# Shaping a minibinder for triosephosphate isomerase

Triosephosphate isomerase is the glycolytic enzyme that interconverts dihydroxyacetone phosphate and glyceraldehyde 3-phosphate. The site considered here is a largely helical surface with adjoining loops, where exposed hydrophobic side chains lie among charged ones.

The target sequence: MKKVKKLVVGNWKMNPVSLEEARKIVGTVKRNMKNIKRTEVVFCPPFVYLSPLSKAMKGSLSLGAQDANSETAGPFTGEVGHLQLPQFGVKYVIVGHSERRNMGETDEIVNKKVQSVTSLGMTAIVCVGESSRDANGEYLDFVKQQILKALKDVPKKSFENIVIAYEPIWAIGAKQAMTSLDLHEMSIFIKKVLKDSYSIASDGVRIIYGGSVDRVNASSLVKEGNVSGLLVGRQSLESKDFVEIINLVDAQ

The starting binder, 93 residues long: MTEENVKEIEKKLGDDEEQKEIFRVFALGLLRLQQQVEEGKVSEEEGFKQLKGLVKRYKKFFPESEKFKETMYELFDKFALDVFSEEGVRRRR

Computed backbone of the complex, before any changes:
């Protein structure tokens, strides 16, 4: 009765403003991990907090980066390279987040990041999601193309270091998350795309959901939505709420 | 359409658990639409439009299996007969 370990990822975005607050969030979550059995928790703070938070990551707590440049080094002012991250214990990298895509990140850029991140043994959290939904399902073809372009030429062995984060753009910051039935449909679709194009078994790549996740919906999104975890935005900065979400996911 | 109708139709998929999962998810989508029409939250005209969209979307998920396709079309026919039968026709003709 072995189950795939659940994944709860806190994408802090450009928050909090102070390192002191960042340490408090991590400290609160860490003190509440004693009963967590089946869930891995990833903090994705701003780059400037990776180093000071690295020593706090023990057991089921891991660090993630919010991005990584695919170049090994060079004249890329303001960027953080993928080779710079492992020395701070970074194990996950968010790639292709809608906010970065909105700033001009292309599928080809996302693909280079996926390949570079996974080549170092870090896990790429590959974000996909449609801006809107049409009645005929053209949004499905859009999501399919995002997956196929992001994973182009990725070695099959590297798929153990891929997580698909399904985060429909219309659900980010919305009053309500996607329904669990609609999420289950998307998990089936994403698994079909991976199976058809890469011969990946249905449990071979973890799928997580993002978009207005909170303590009310976390349990049903994971269980009835048939996903392996959650990508949590704003609620990941509220340490008590984040702990509750972690507990609800772990109980599934 | 009832959960027992769905279970009877599902039996045609035999022991293929992957196809059964897909079938069950689609059946739940149809039952959700049926409930909305029966409760008056969605008109029968809008319900028929949503059914057509749902059918078109679900075809994108179909495995390459004639048995699965036939089983799904049987489910769609049962839904249409039960939700848009003579009662629905009298309200929409």
């Amino acid at each position: 009765m072995k189950k795939v370990k659940k994944l709860v990822v806190g994408n802090w975005k450009m928050n909090p403003v102070s390192l002191e607050e960042a340490r408090k969030i991590v400290g609160t979550v860490k003190r509440n991990m004693k009963n967590i059995k089946r869930t891995e928790v990833v903090f994705c703070p701003p780059f400037v907090y990776l180093s000071p938070l690295s020593k706090a990551m023990k057991g089921s707590l891991s660090l993630g980066a919010q991005d990584a440049n695919s170049e090994t080094a060079g004249p890329f002012t303001g960027e953080v390279g993928h080779l710079q991250l492992p020395q701070f214990g970074v194990k996950y990298v968010i790639v292709g987040h809608s906010e970065r895509r909105n700033m001009g990140e292309t599928d080809e850029i996302v693909n280079k990041k996926v390949q570079s991140v996974t080549s170092l043994g870090m896990t790429a959290i590959v974000c996909v999601g449609e801006s809107s939904r049409d009645a005929n399902g053209e949004y499905l073809d859009f999501v399919k193309q995002q997956i196929l372009k992001a994973l182009k030429d990725v070695p099959k062995k590297s798929f153990e270091n891929i997580v698909i984060a399904y985060e429909p753009i219309w659900a980010i910051g919305a009053k309500q998350a996607m329904t669990s039935l609609d999420l289950h449909e998307m998990s089936i679709f994403i698994k079909k795309v991976l199976k058809d194009s890469y011969s990946i078994a249905s449990d071979g790549v973890r799928i997580i959901y993002g978009g207005s996740v909170d303590r009310v919906n976390a349990s049903s999104l994971v269980k009835e939505g048939n996903v392996s975890g959650l990508l949590v935005g704003r609620q990941s900065l509220e340490s008590k709420d984040f702990v509750e979400i972690i507990n609800l996911v772990d109980a599934q | 359409m009832t959960e027992e109708n769905v279970k009877e139709i599902e039996k045609k998929l035999g022991d293929d658990e992957e196809q059964k999962e897909i079938f069950r998810v689609f059946a739940l989508g149809l039952l959700r639409l049926q409930q909305q029409v029966e409760e008056g939250k969605v008109s029968e005209e809008e319900g028929f439009k949503q059914l057509k969209g749902l059918v078109k979307r679900y075809k994108k998920f179909f495995p390459e299996s004639e048995k699965f396709k036939e089983t799904m079309y049987e489910l769609f026919d049962k839904f249409a007969l039960d939700v848009f039968s003579e009662e629905g026709v009298r309200r929409r003709r």

All structures and binding outcomes here are computed predictions, and none comes from an assay.

Residues numbered up to 93 in this text belong to the binder, and all higher numbers belong to the target. The binder's second helix lays Ile22, Val25 and Leu28 along a strip containing target Leu181 and Ile188, with Glu18, Glu21 and Arg32 making polar contacts at either end. Its third helix sets Arg57 against the target loop around Asn136, and Phe61 against Leu140, Glu185, Ile188 and Phe189.

Each trial modifies the best design so far, called the template, and is compared with it.

Trial 1. In silico, changing Tyr58 to Arg should not alter affinity for the target. This third-helix tyrosine packs against target Glu185 and hydrogen-bonds to it, while arginine only grazes the glutamate despite its complementary charge. The tyrosine's contacts therefore look dispensable, and the template stays.

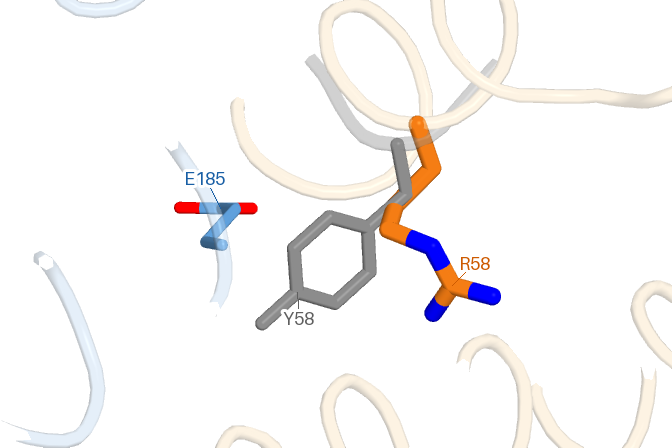
Tyr58 to Arg beside target Glu185, with the old side chain gray, the new one orange and target residues blue. The close-ups each come from a single predicted structure, whose polar contacts are dashed; some don't hold up in repeat predictions, and the text doesn't count them.

Trial 2. Per the model, combining Glu21 to His, Leu28 to Ile and Phe61 to Trp probably impairs recognition severely. In the template, Glu21 hydrogen-bonds to target His184 and Asn226, Leu28 rests on Leu181, and Phe61 covers the hydrophobic patch. The variant cannot be placed reliably, so blame cannot be divided among the changes, and all are dropped.

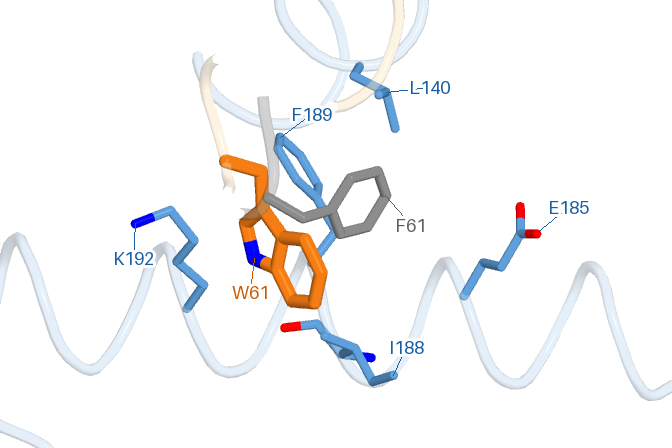
Phe61 to Trp, overlaid on the template's pose, with target Leu140, Glu185, Ile188, Phe189 and Lys192.

Trial 3. Ser43 to Asn, Arg57 to His and Phe62 to Gly produce much looser predicted binding than the template. Ser43 and Phe62 are loop residues with little or no target contact, whereas Arg57 lies along the target loop and hydrogen-bonds to the Ala135 backbone. A shorter histidine may not reach, but without a dependable pose this remains a guess.

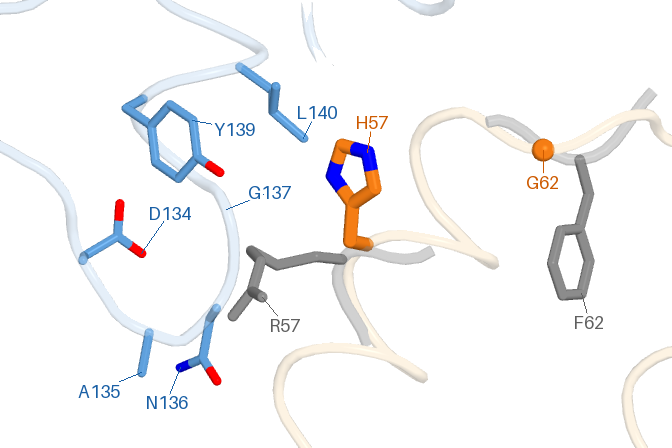
Arg57 to His and Phe62 to Gly, overlaid on the template's pose, with target Ala135, Asn136, Gly137 and Tyr139.

Trial 4. Phe62 to Lys brings a large predicted gain in complex formation and enters the template. The phenylalanine only brushes target Lys192, and the lysine sits near Lys144, a like charge that does not explain the gain. Shifts elsewhere may matter more: Glu21 now packs against Ile188, and Phe26 and Arg57 against Glu185, while Phe61 leaves Leu140 and Glu185.

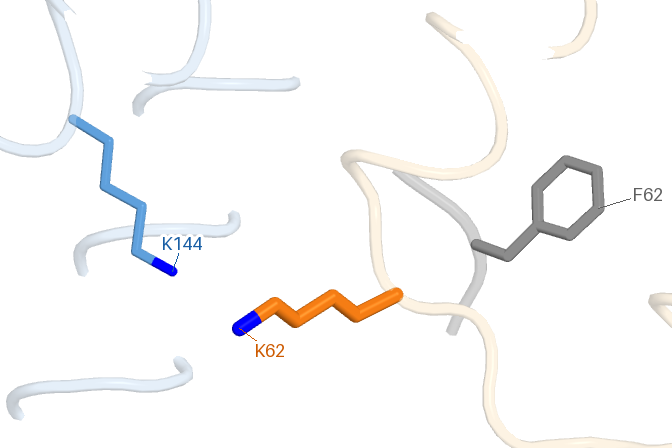
Phe62 to Lys near target Lys144, with the earlier binder overlaid on the new pose.

Trial 5. In silico, Glu18 to Asp should leave affinity about where it is. The shorter acid on the second helix keeps the salt bridge to target Lys195, trading its packing there for a hydrogen bond to Ser202. Either acid seems to serve, and the template keeps Glu18.

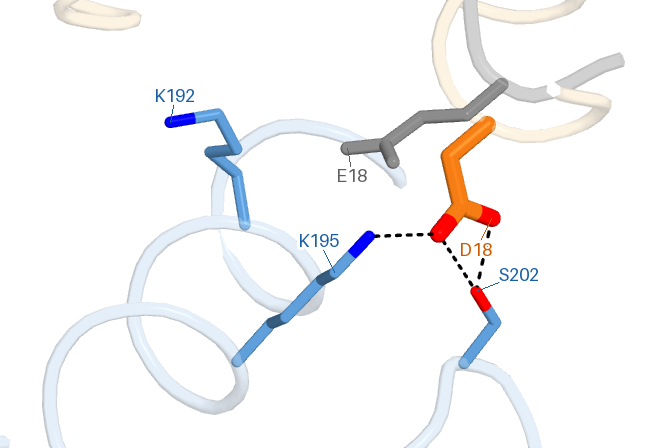
Glu18 to Asp with target Lys192, Lys195 and Ser202.

Trial 6. Per the model, Phe26 to Asn with Phe61 to Met probably weakens recognition greatly. Phe26 normally leans on target Glu185, while Phe61 meets Ile188, Phe189 and Lys192, with a backbone hydrogen bond to the last. Removing both rings plausibly costs packing surface, though the variant yields no trustworthy pose to check.

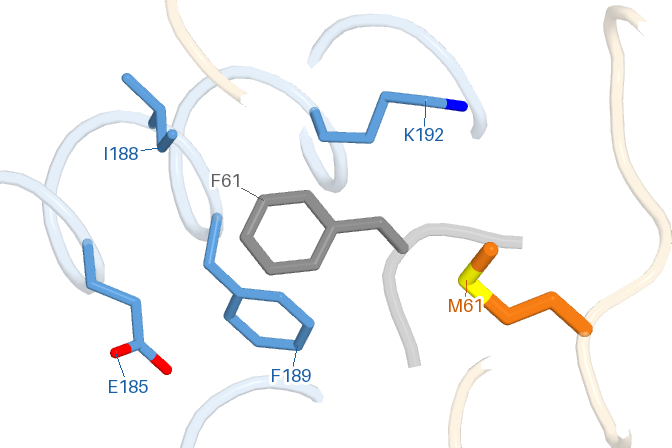
Phe61 to Met, overlaid on the template's pose, with target Glu185, Ile188, Phe189 and Lys192.

Trial 7. Ile22 to Leu and Gly53 to Trp produce predicted binding equivalent to the template's. Leucine preserves the contact with target Ile188, the third-helix tryptophan packs against Ala135, which glycine hardly reaches, and Phe61 regains Glu185. These additions may be offset as Arg32 loses its salt bridge to Asp182 and Arg57 leaves Leu140. Neither change is kept.

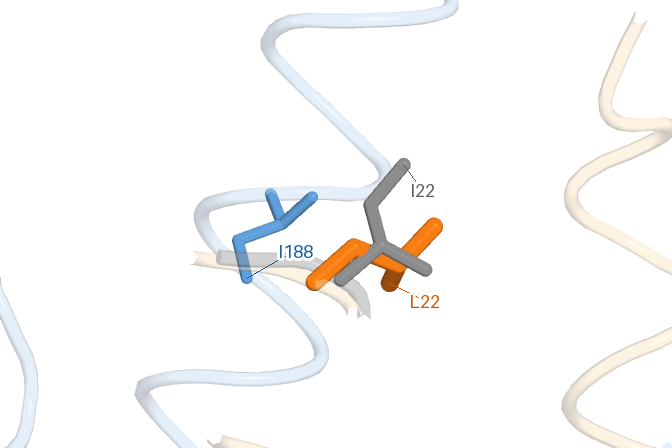
Ile22 to Leu beside target Ile188.

Trial 8. For Glu18 to Tyr, Phe26 to His and Phe61 to Met, the computed consequence is a large loss in complex formation. Tyr18 gives up the salt bridge to target Lys195, and His26 scarcely meets Glu185. Met61 packs against Glu185 and Ile188 but no longer against Phe189 or Lys192. Any of these losses could contribute.

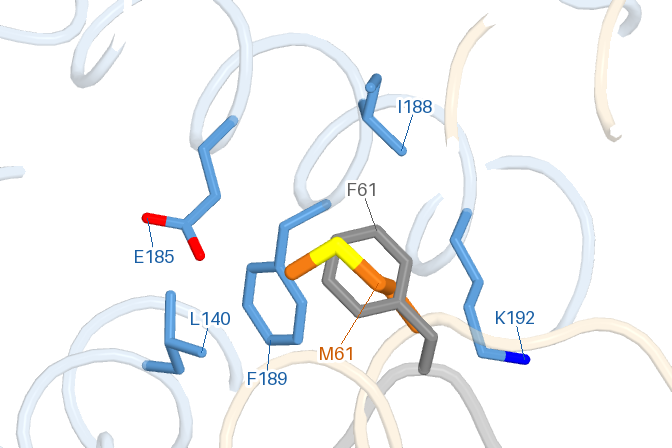
Phe61 to Met among target Leu140, Glu185, Ile188, Phe189 and Lys192.

Trial 9. In silico, Glu18 to Asp, Arg32 to Phe and Phe61 to Glu should lower affinity sharply, and no reliable pose emerges. Asp18 is tolerated alone, so suspicion falls on the other two. Phenylalanine cannot replace the salt bridge from Arg32 to target Asp182, and glutamate would bring a charge to hydrophobic Ile188 and Phe189.

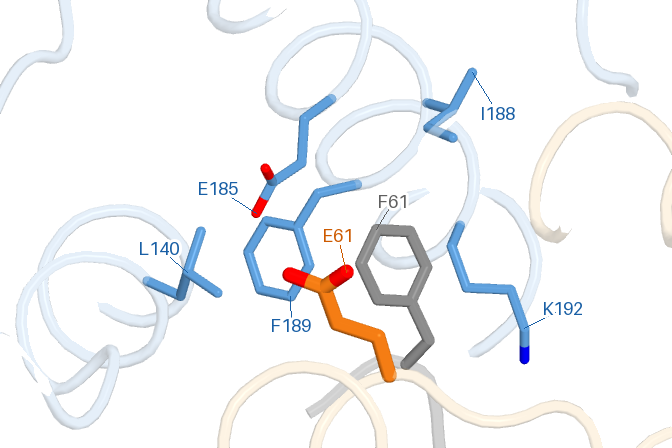
Phe61 to Glu, overlaid on the template's pose, with target Leu140, Glu185, Ile188, Phe189 and Lys192.

Trial 10. Per the model, Glu21 to Leu, Leu28 to Tyr and Lys62 to Thr probably damage recognition badly. Leucine's side chain cannot hydrogen-bond to target His184 and Asn226, tyrosine may crowd Leu181, and threonine removes the lysine favored in trial 4. With the binder's placement uncertain, these remain possibilities.

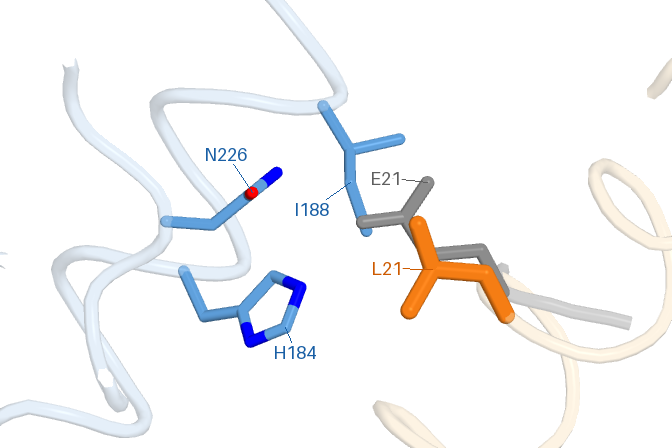
Glu21 to Leu with target His184, Ile188 and Asn226.

Trial 11. Leu28 to Gly and Ser85 to Gly produce tighter predicted binding than the template, and both are carried forward. Position 28 gives up most of its contact with target Leu181, and loop position 85 has no stable target contact before or after. The contacts do not account for the improvement.

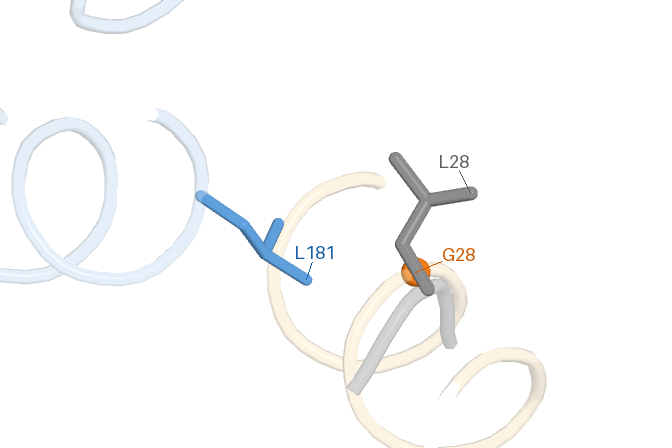
Leu28 to Gly beside target Leu181.

Trial 12. Gly28 to Ala, Gly29 to Leu and Gln35 to Arg bring a predicted gain in complex formation, and all three join the template. Where the glycines only skim target Leu181, both new side chains pack against it, and Leu29 also reaches Glu185 as Phe26 leaves it. Arg35 makes no lasting contact, while Arg57 gains a hydrogen bond to Tyr139. Better packing and a steadier second helix are plausible causes, although no single change is isolated.

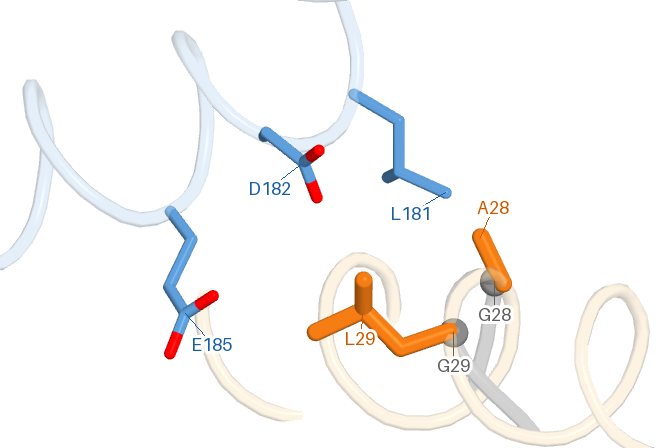
Gly28 to Ala and Gly29 to Leu with target Leu181, Asp182 and Glu185.

Trial 13. In silico, Gly47 to Ala should not alter affinity. Neither residue engages the target from this part of the third helix, and alanine's greater helix preference brings no evident benefit. Gly47 stays.

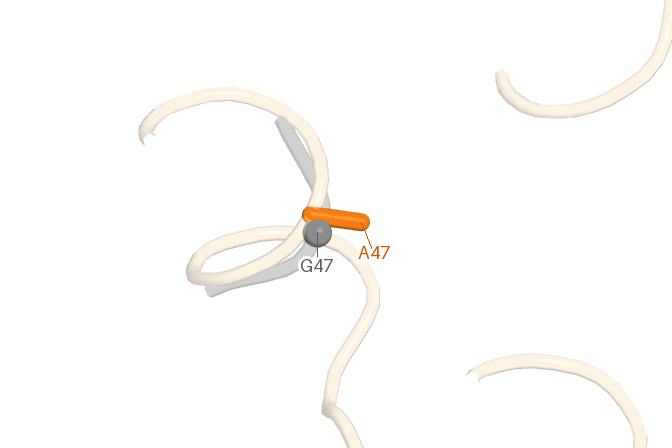
Gly47 to Ala, with no target residue close enough to draw.

Trial 14. Per the model, Glu21 to Lys, Ala28 to Tyr and Arg57 to His probably impair recognition severely. They reverse the charge facing target His184 and Asn226, add bulk beside Leu181, and remove the arginine that bonds to Tyr139 and Glu185. Each is a plausible liability, but there is no credible pose to distinguish them.

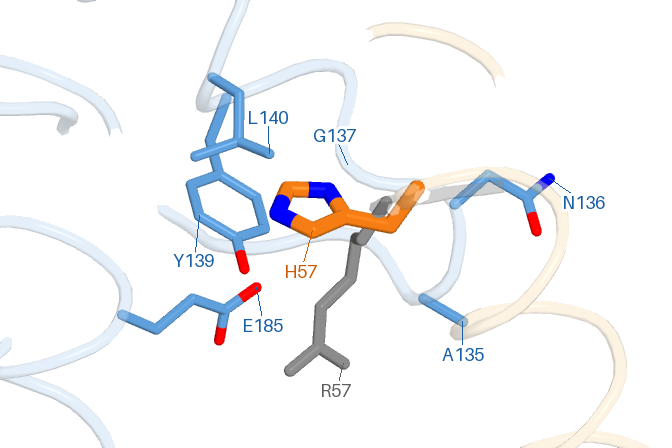
Arg57 to His, overlaid on the template's pose, with target Asn136, Gly137, Tyr139, Leu140 and Glu185.

Trial 15. Glu18 to Tyr, Val25 to Lys and Phe61 to Leu produce far looser modelled binding than the template. Tyr18 exchanges the salt bridge to target Lys195 for packing against Ile188, and Leu61 loses Lys192. Lys25 keeps valine's partners and adds Leu181 and a hydrogen bond to His184, yet neighboring Ile22 loses Ile188 and Leu29 loses Glu185. Extra contacts at one position can accompany a poorer fit overall.

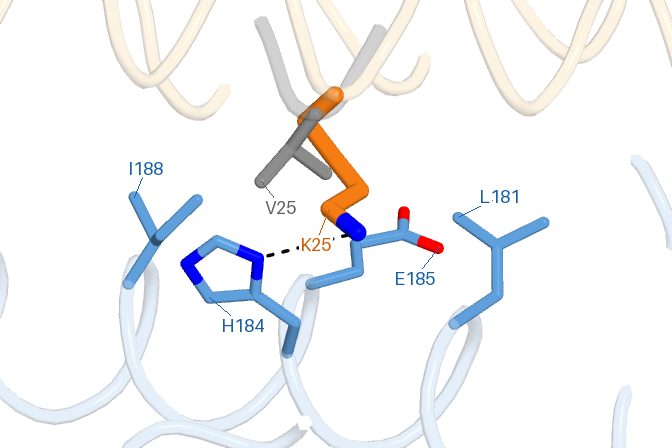
Val25 to Lys among target Leu181, His184, Glu185 and Ile188.

Trial 16. For Val25 to Tyr alone, the predicted consequence is a large loss in complex formation. Valine sits against target His184, Glu185 and Ile188, while tyrosine swaps His184 for Leu181. Farther along the helix, Ala28 loses Leu181, Leu29 loses Glu185, and Arg32 loses its hydrogen bond to Thr179. The bulky ring probably keeps the helix from seating closely.

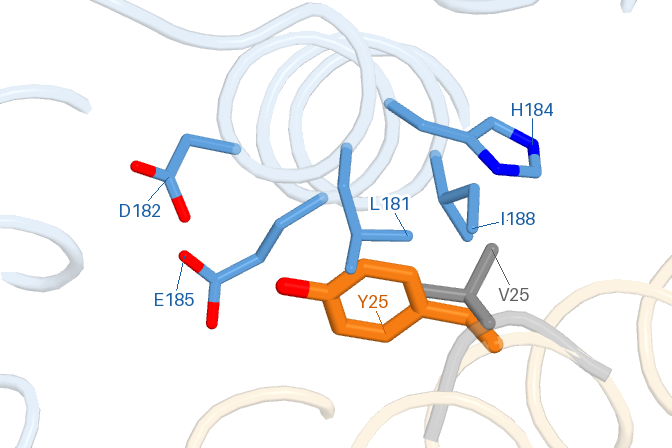
Val25 to Tyr among target Leu181, Asp182, His184, Glu185 and Ile188.

Trial 17. In silico, Ile22 to Phe should leave affinity essentially unchanged. The ring packs against target Ile188 as isoleucine does, with some reshuffling of contacts at Arg57, Phe61 and Lys62. Together with trial 7, this suggests room for several hydrophobic shapes. The template keeps Ile22.

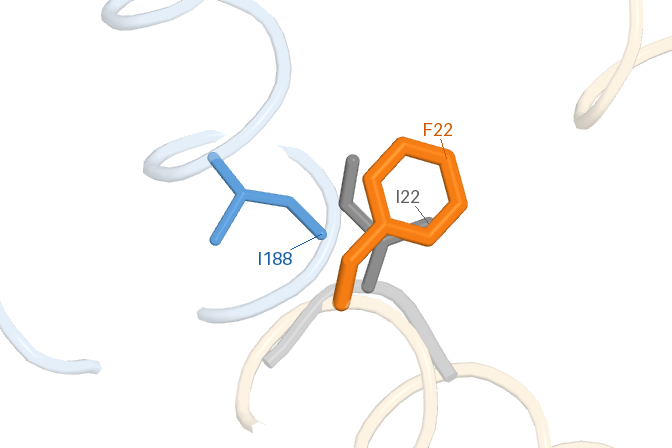
Ile22 to Phe beside target Ile188.

The best design overall is the template from trial 12, predicted to bind far better than the start and with a confidently modelled interface. It carries Leu28 to Ala, Gly29 to Leu, Gln35 to Arg, Phe62 to Lys and Ser85 to Gly.

Its sequence: MTEENVKEIEKKLGDDEEQKEIFRVFAALLLRLQRQVEEGKVSEEEGFKQLKGLVKRYKKFKPESEKFKETMYELFDKFALDVFGEEGVRRRR

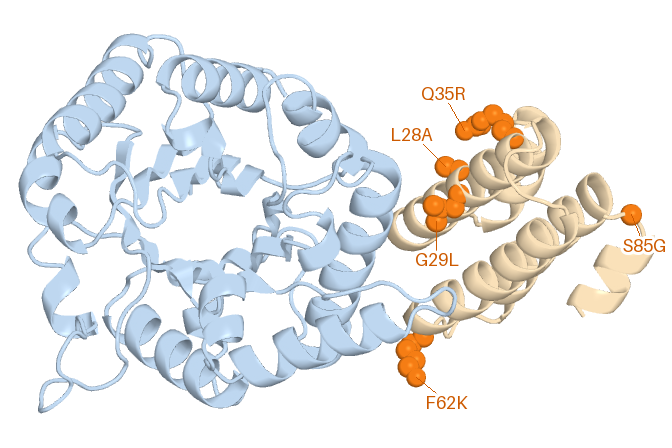
The final complex, with the target pale blue, the binder pale orange and side chains that differ from the start as orange spheres.

For this target, the predictions favor a helix that lies close against Leu181, His184, Glu185 and Ile188. That means a compact valine at binder position 25, a hydrophobic residue at 22, and a small residue at 28 paired with leucine at 29. Around this core they favor an acid at 18 for target Lys195, Glu21 for His184 and Asn226, and Arg32 for Asp182, although that last salt bridge disappears in one variant at no net cost.

On the third helix, the favored design uses Arg57 to span the target loop and Glu185, Lys60 to pair with Asp141, and Phe61 to cover Ile188, Phe189 and Lys192. Just beyond, lysine is strongly preferred to phenylalanine at 62, for reasons that remain unclear.

The clearest thing to avoid is a bulky ring at 25. Every variant that replaces Glu21, Arg57 or Phe61 is also predicted to bind far worse, but each carries other changes too, so the case for keeping those three is less direct.